# A nanobody against a DUF1934 protein, edit by edit

The starting design is a nanobody (VHH) set against the β-strands of its target, a DUF1934 domain-containing protein from Mesomycoplasma.

Target sequence, possibly one domain of the protein: MKVKFFSGINLDSKIEKIIEFISPITVTKEKINNSEMLVYETLNPENNTMIRLEILDENLTVFSGENTLFFELNKEVDNVFFNNGTEVMVSTFLKKFEHSSNLILLEYDLFLKGNNNNNNNNKIATYITNMELIND

Starting nanobody: QLQLVETGGGLVKPGGSLRLSCVVSGFNILAFELAWVRQAPGKELEWVSDINIVADTTYYADSVKGRFTISTDNAKNTLYLQMSSLKPEDTAVYYCARKPIFGPSNKIYWGQGTQVTVSS

Co-folded model of the target and the binder:
Amino acid sequence: MKVKFFSGINLDSKIEKIIEFISPITVTKEKINNSEMLVYETLNPENNTMIRLEILDENLTVFSGENTLFFELNKEVDNVFFNNGTEVMVSTFLKKFEHSSNLILLEYDLFLKGNNNNNNNNKIATYITNMELIND
Amino acid sequence: QLQLVETGGGLVKPGGSLRLSCVVSGFNILAFELAWVRQAPGKELEWVSDINIVADTTYYADSVKGRFTISTDNAKNTLYLQMSSLKPEDTAVYYCARKPIFGPSNKIYWGQGTQVTVSS
């Protein structure tokens, strides 16, 4: 099985591509207590690192290089992002999640967290990730 | 067409000052690490300075420390390089560059460059 992986910034009138590739993908199932976790793993050919997506109910975890992002549908979730050894406090808001036999689609907002409770609109960008699963 | 446009280059005498601008269009500069990179005649590319707004970090090459200042105007989506105490060895084409902070790509995109000439 292969994936056509796409990630970009949604600018309302267009999508600015960050990355697009086709790569082999593996899908495994793991039992977690009374739930089933789906695990998708593929290689990023630009840097030869793993991209791993874990799906458990409405919770998503994305591993990419040294970073891990946590998502929950329609909820702001606090995250720590590492950039060149510096911790950056951010939050994710997953606006749209589609998961079928041949498609995984995420649309989310990423916010920069302030050092106080201002919590105003420090939106970095809206991102879209599209994983088209190709069975041949 | 181009999403990184450098301006502000020119001819200046030693000890003079210039401010380079890089106008970024079509996206929010908060999503990118931004840099100034130069190439002097017959030399390799030199990473002059970079800024990461979300991490609140900056970098300067030793050759420009104390003389150059990188900054942004987020409302204008613009990156700047303030150059002071210019020397003949600062003569180069200066490029604006961007790299995504978030996401699985390390690909760098470049502007067209602006010429800086420091001469008597």
């Amino acid at each position: 099985m292969k994936v056509k992986f796409f990630s970009g910034i949604n600018l309302d009138s267009k999508i600015e591509k960050i990355i697009e590739f086709i790569s082999p993908i593996t899908v495994t199932k793991e039992k977690i207590n009374n739930s089933e976790m789906l695990v998708y793993e593929t290689l990023n050919p630009e840097n030869n690192t793993m991209i791993r997506l874990e799906i458990l109910d409405e919770n998503l975890t994305v591993f990419s290089g040294e970073n891990t992002l946590f998502f929950e549908l329609n909820k702001e979730v606090d995250n720590v992002f590492f950039n060149n050894g510096t911790e950056v406090m951010v939050s994710t808001f997953l606006k749209k999640f589609e998961h079928s036999s041949n498609l995984i689609l995420l649309e989310y907002d990423l916010f920069l967290k302030g050092n106080n409770n201002n919590n105003n609109n420090n939106k970095i960008a809206t991102y879209i990730t599209n994983m088209e699963l190709i069975n041949d | 067409q181009l999403q990184l446009v450098e301006t502000g280059g020119g001819l200046v005498k030693p000890g003079g000052s210039l401010r380079l601008s890089c106008v970024v269009s079509g996206f929010n500069i908060l999503a990118f690490e931004l840099a100034w990179v130069r190439q002097a005649p017959g030399k390799e590319l030199e990473w002059v300075s970079d800024i990461n707004i979300v991490a609140d970090t900056t970098y300067y090459a030793d050759s420009v420390k104390g003389r150059f200042t990188i900054s942004t105007d987020n409302a204008k989506n613009t990156l700047y390089l303030q150059m002071s105490s210019l020397k003949p060895e600062d003569t180069a084409v200066y490029y604006c560059a961007r790299k995504p902070i978030f996401g699985p790509s390390n690909k760098i995109y470049w502007g067209q460059g602006t010429q800086v000439t420091v001469s008597s």

Numbering runs sequentially along each chain, not by an antibody scheme. Every structure and outcome here comes from prediction, and none from measurement.

The binder's CDR3 supplies much of the contact. Its I101 and F102 rest on target F81, with F102 reaching into a hydrophobic patch that includes target L110, I124 and Y127. Its P100, P104 and S105 lie around target I18 and I19, and its R98 forms a salt bridge with target E16. In CDR2, N52 hydrogen-bonds to target N83 and V54 meets target L112, while F32 of CDR1 leans on target I9.

Each trial alters the template, meaning the best binder so far.

## The hydrophobic patch and its rim

Trial 1 makes A31→G in CDR1, and predicted affinity falls sharply. The alanine only grazes target I9, I124 and Y127, yet the glycine variant cannot be placed reliably on the target. Glycine removes a methyl group and frees the backbone, so the loop may hold its shape less well.

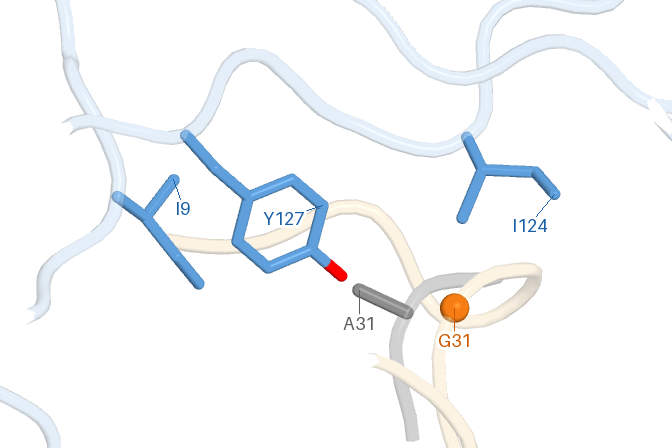
A31→G beside target I9, I124 and Y127, with the old side chain in gray, the new one in orange and target residues in blue. These views use one predicted model apiece and draw its polar contacts as dashes; some don't hold up in repeat predictions, and the text doesn't count them.

In trial 2, N52→M in CDR2 comes out ahead in the prediction. A hydrogen bond to target N83 gives way to packing against the same residue. Binder V54 gains target V88, while binder A55 and F102 lose target T86 and Y127, respectively. The hydrogen bond appears dispensable, and M52 enters the template.

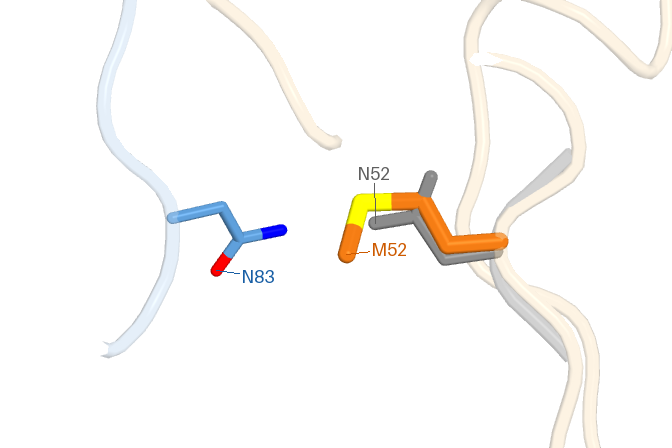
N52→M beside target N83.

Trial 3, F102→L in CDR3, leaves predicted affinity about level. Leucine keeps target F81 and L110 and exchanges target V90 and I124 for L69 and Y127. The patch seems to accept an aliphatic side chain as readily as a ring. The template keeps F102.

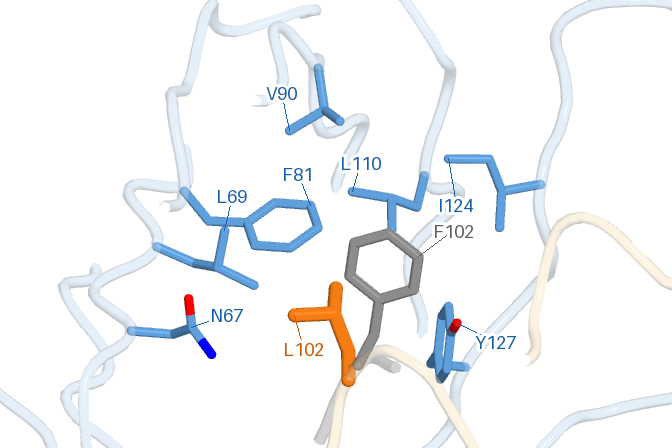
F102→L among target L69, F81, V90, L110, I124 and Y127.

Trial 4 combines F32→M + V54→W, and the predicted effect is strongly negative. In the template, F32 touches target I9 and V54 sits against target V88, L112 and I124. The variant has no dependable pose. Tryptophan could crowd its site, or methionine could support CDR1 less well, but this trial cannot separate the two.

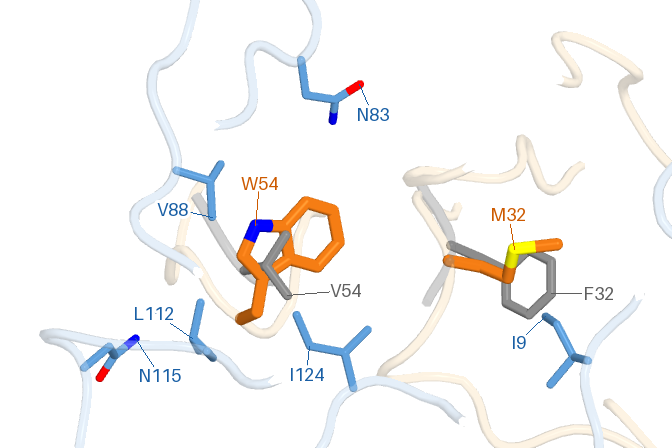
F32→M + V54→W, with target I9, V88, L112 and I124.

## The strands around target I9 and E16

With P100→H in CDR3, trial 5, predicted affinity rises. Proline only brushes target I18, whereas histidine lies against target I9, I18 and Y127 and hydrogen-bonds to that tyrosine. A flat ring with polar nitrogens plausibly suits a hydrophobic site with a hydroxyl beside it.

The whole pose shifts, so the gain may not be purely local. Binder L30 now reaches target I124 and binder Y109 reaches target E16. Binder F102 trades target V90 and I124 for Y127, and binder I101 eases off target F81. H100 is carried forward.

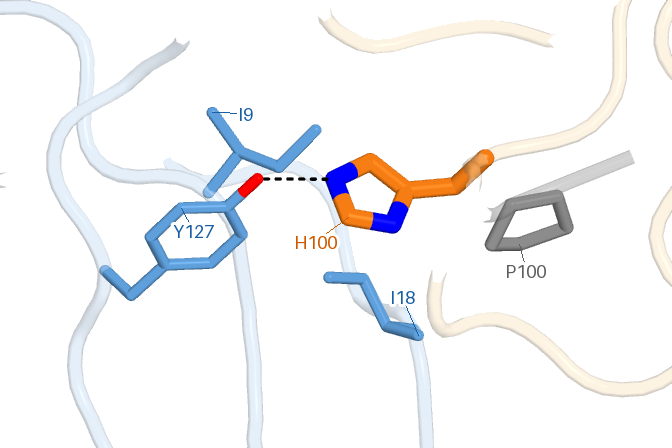
P100→H with target I9, I18 and Y127.

Trial 6 makes M52→T + Y109→K, and predicted affinity is much higher. At CDR3 position 109, a tyrosine resting against target E16 becomes a lysine that forms a salt bridge with it. Threonine retains only a light touch on target N83. Binder F27, E33 and T57 gain contacts with target N10, N83 and T86, respectively. Charge pairing is an attractive explanation, but the smaller residue at 52 may also let its neighbors settle. Both edits join the template.

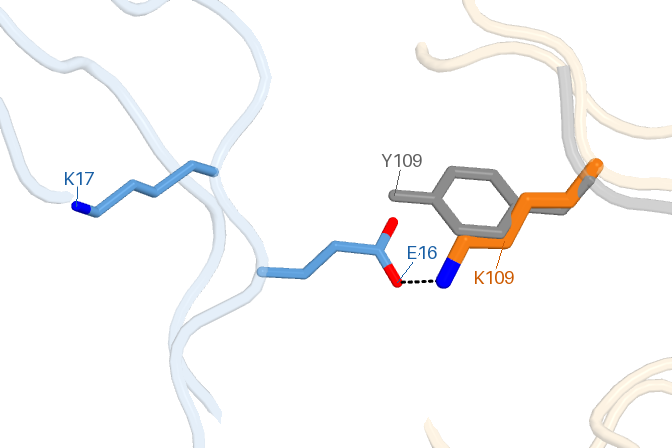
Y109→K near target E16 and K17.

In trial 7, K109→R is expected to hurt. Arginine keeps the positive charge but finds no stable partner on the target, so the lysine's salt bridge is lost. A hydrogen bond that binder H100 now makes to target E16 also goes, as does binder F27's contact with target N10. Side-chain geometry seems to matter here as well as charge.

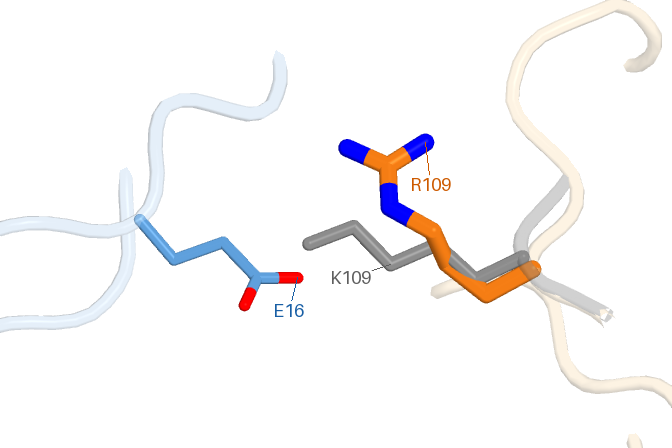
K109→R near target E16.

## The surface around target F81 and I124

Trial 8, I101→P in CDR3, comes out far behind in the prediction. In the current template isoleucine again rests on target F81, whereas with proline no credible complex emerges. Proline restricts the backbone and removes its amide hydrogen, which may distort the loop.

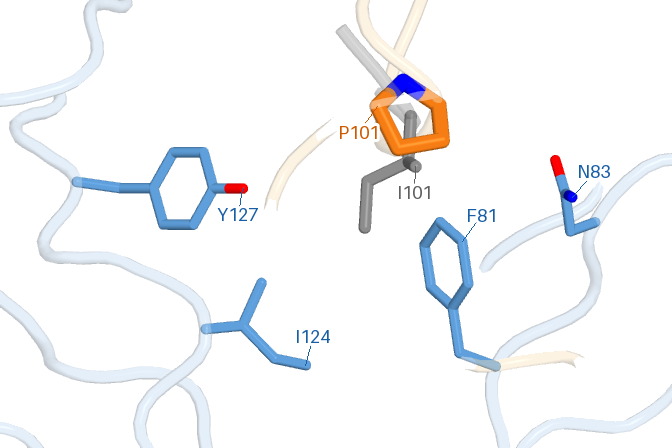
I101→P with target F81, N83, I124 and Y127.

Trial 9 pairs T52→N + F102→Y, and predicted affinity is much lower. Asparagine recovers its hydrogen bond to target N83, and tyrosine makes one to target Y108 while leaving target L110. Meanwhile binder F27, E33 and V54 lose target N10, N83 and V88, respectively. The asparagine may displace binder E33, or the hydroxyl may be costly to bury. Either edit could be responsible, and new hydrogen bonds alone are evidently a poor guide.

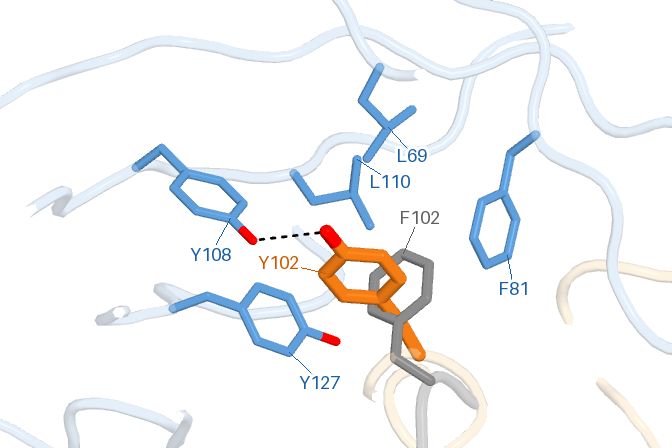
F102→Y among target L69, F81, Y108, L110 and Y127.

For trial 10, A31→S, the predicted effect is large and negative. Serine turns a faint contact into a hydrogen bond with the backbone of target I124, but nearby binder F27 comes away from target I9, N10 and E16. Together with the glycine result, this suggests that alanine's small, nonpolar side chain helps position CDR1.

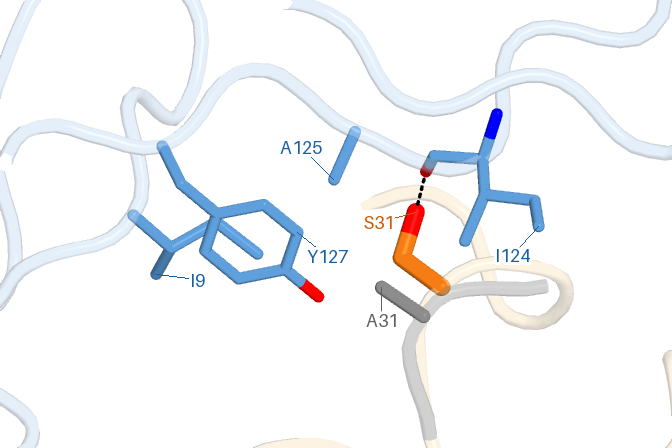
A31→S beside target I9, I124, A125 and Y127.

Trial 11 makes V54→I, with essentially no change in predicted affinity. Isoleucine keeps target V88, L112 and I124 and adds target F81, while binder T57 loses target T86. There appears to be room for an extra carbon but no net reward for it, so V54 stays.

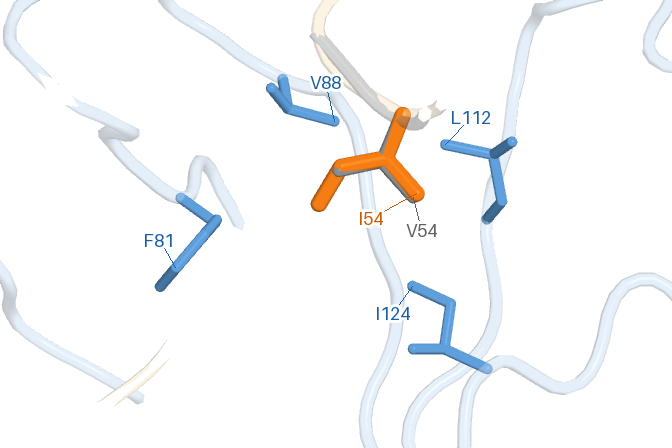
V54→I among target F81, V88, L112 and I124.

## The edges at target I19 and N84

In trial 12, G103→R + P104→A in CDR3, predicted affinity falls. The original pair only skims the target around I18 and I19. Arginine now reaches target N84 and alanine settles on target I19, but binder F27 loses target N10. Glycine and proline often shape turns, so either replacement may cost more in loop geometry than the new contacts return.

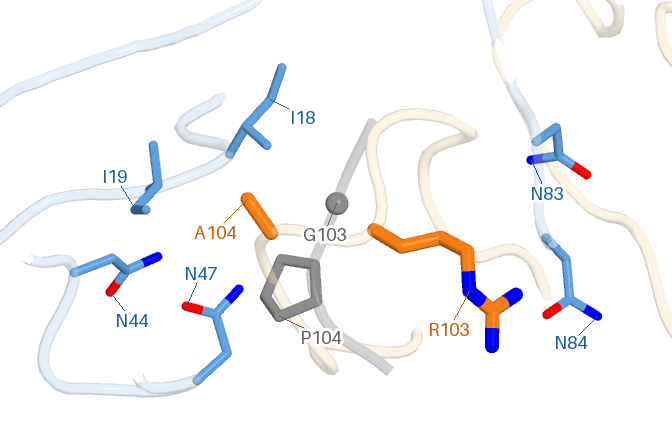
G103→R + P104→A, with target I18, I19, N83 and N84.

Trial 13, T52→Y, comes out behind in the prediction. Where threonine sits lightly by target N83, tyrosine extends to target N84. The rest of CDR2 changes partners, with V54 leaving target I124 and T57 leaving target T86. The bulky ring probably nudges the loop out of position.

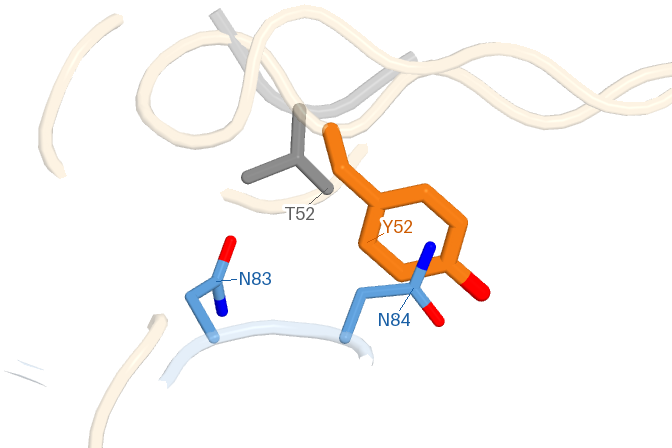
T52→Y beside target N83 and N84.

## Around the hydrophobic center

With F102→M in trial 14, predicted affinity holds about steady. Methionine retains target F81 and Y127, though not target L110. As with leucine, another sizable nonpolar side chain seems able to serve here. F102 remains in the template.

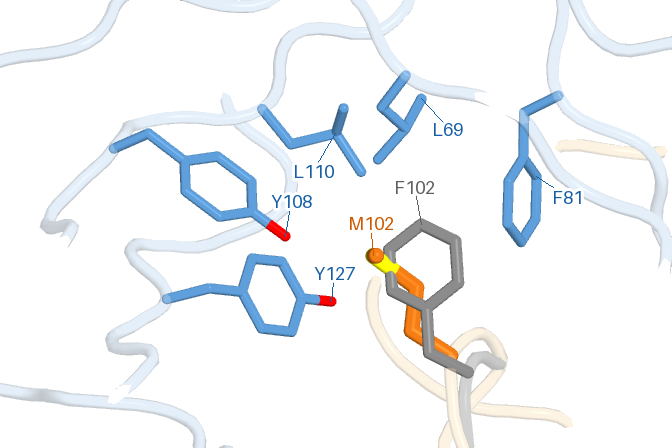
F102→M among target L69, F81, Y108, L110 and Y127.

Trial 15 makes V54→W alone, and predicted affinity falls steeply. Tryptophan keeps valine's partners and adds target F81 and V90, yet binder F27 loses target I9, N10 and E16. A residue this large may lever CDR1 away from the target. The edit could account for trial 4, although the template differs and the effect of F32→M remains unknown.

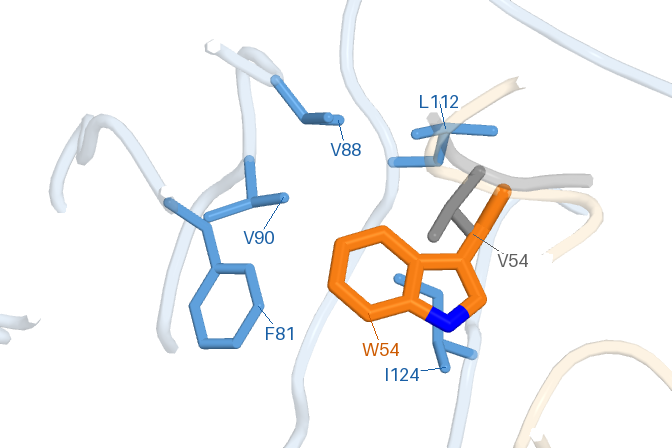
V54→W among target F81, V88, V90, L112 and I124.

In trial 16, I101→L is expected to hurt badly. Both isomers lie against target F81, so the local contact does not explain the result. Farther off, binder F27 again separates from target I9, N10 and E16. Isoleucine branches closer to the backbone and may set a loop shape that neither leucine nor proline reproduces.

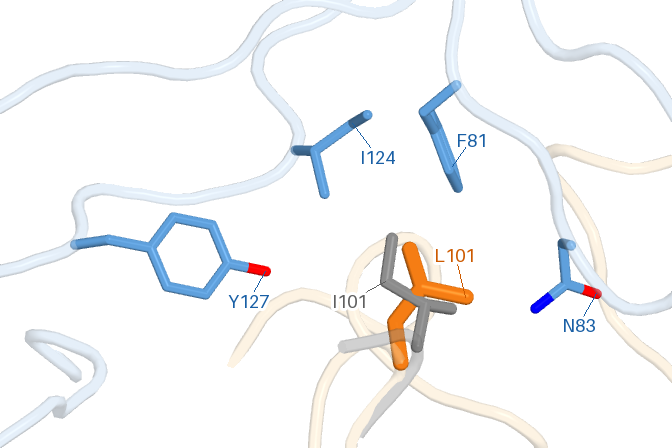
I101→L with target F81, N83, I124 and Y127.

Trial 17 reverses a CDR1 charge with E33→K, and predicted affinity is far lower. Glutamate hydrogen-bonds to target N83 and N84, whereas lysine scarcely reaches the latter. Binder F27 also loses target I9, N10 and E16. A carboxylate can accept hydrogen bonds from asparagine and a lysine side chain cannot, so the edit probably removes an anchor for the loop.

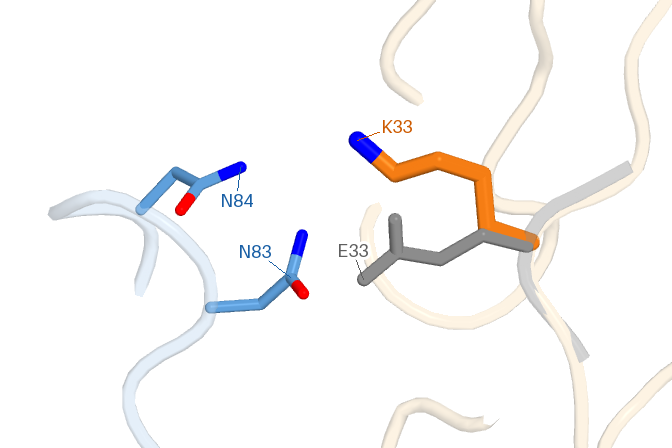
E33→K beside target N83 and N84.

Trial 18, A31→V + F102→R, comes out far behind in the prediction. The variant's placement is too uncertain for its contacts to be read. Valine may crowd alanine's spot near target I124, and arginine would bring a charge to the patch formed by target F81, L110 and Y127. Neither edit is tested alone.

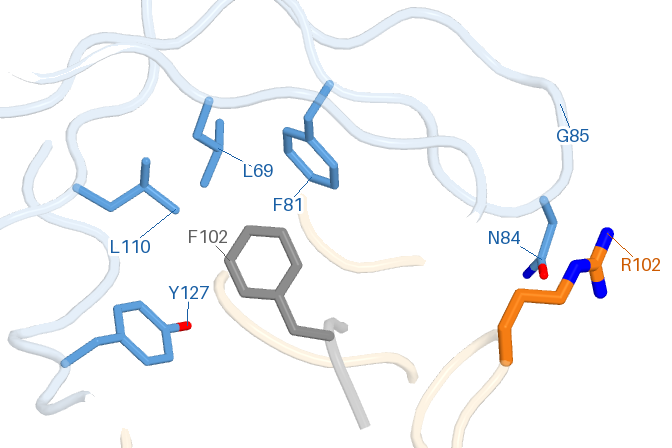
F102→R, with the variant laid onto the template's pose, near target L69, F81, L110 and Y127.

## What the target asks of a binder

The best design is the template from trial 6, which differs from the start by N52→T + P100→H + Y109→K. Its predicted affinity is far higher than the starting design's, and its interface is modelled with confidence.

Final nanobody: QLQLVETGGGLVKPGGSLRLSCVVSGFNILAFELAWVRQAPGKELEWVSDITIVADTTYYADSVKGRFTISTDNAKNTLYLQMSSLKPEDTAVYYCARKHIFGPSNKIKWGQGTQVTVSS

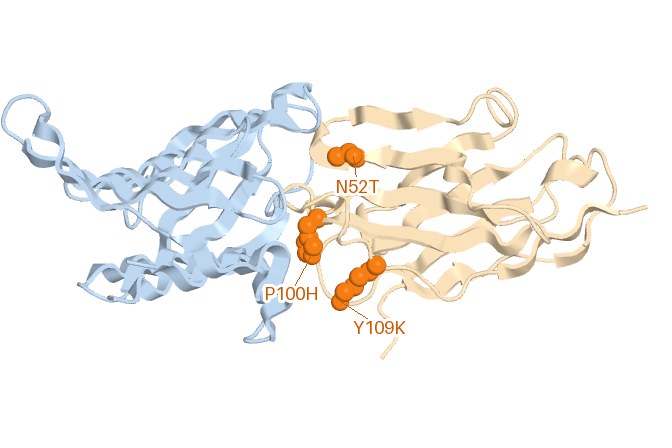
The whole final complex, with the target in pale blue, the binder in pale orange and the side chains that differ from the start as orange spheres.

At the center, the predictions favor nonpolar side chains of fitting size and shape. Binder position 101 prefers isoleucine against target F81. Position 102, facing target F81, L110 and Y127, does about equally well with phenylalanine, leucine or methionine. Position 54 takes valine or isoleucine against target V88, L112 and I124.

Around that center, they favor well-placed polar partners: binder R98 and K109 for target E16, binder H100 over target I9 and I18 with a hydrogen bond to target E16, and binder E33 for target N83 and N84. Small residues suit binder positions 31 and 52, with alanine at the first and threonine, supported less directly, at the second. Binder F27 lies across target I9, N10, L11 and E16. It is never edited, but its contacts shrink in many losing variants, which suggests that its seating matters.

The predictions argue against bulky rings at binder positions 52 and 54, glycine or serine at 31, lysine at 33, leucine or proline at 101, arginine at 109, and replacing G103 and P104 together. They favor keeping all three binder loops seated over adding a contact at any one position.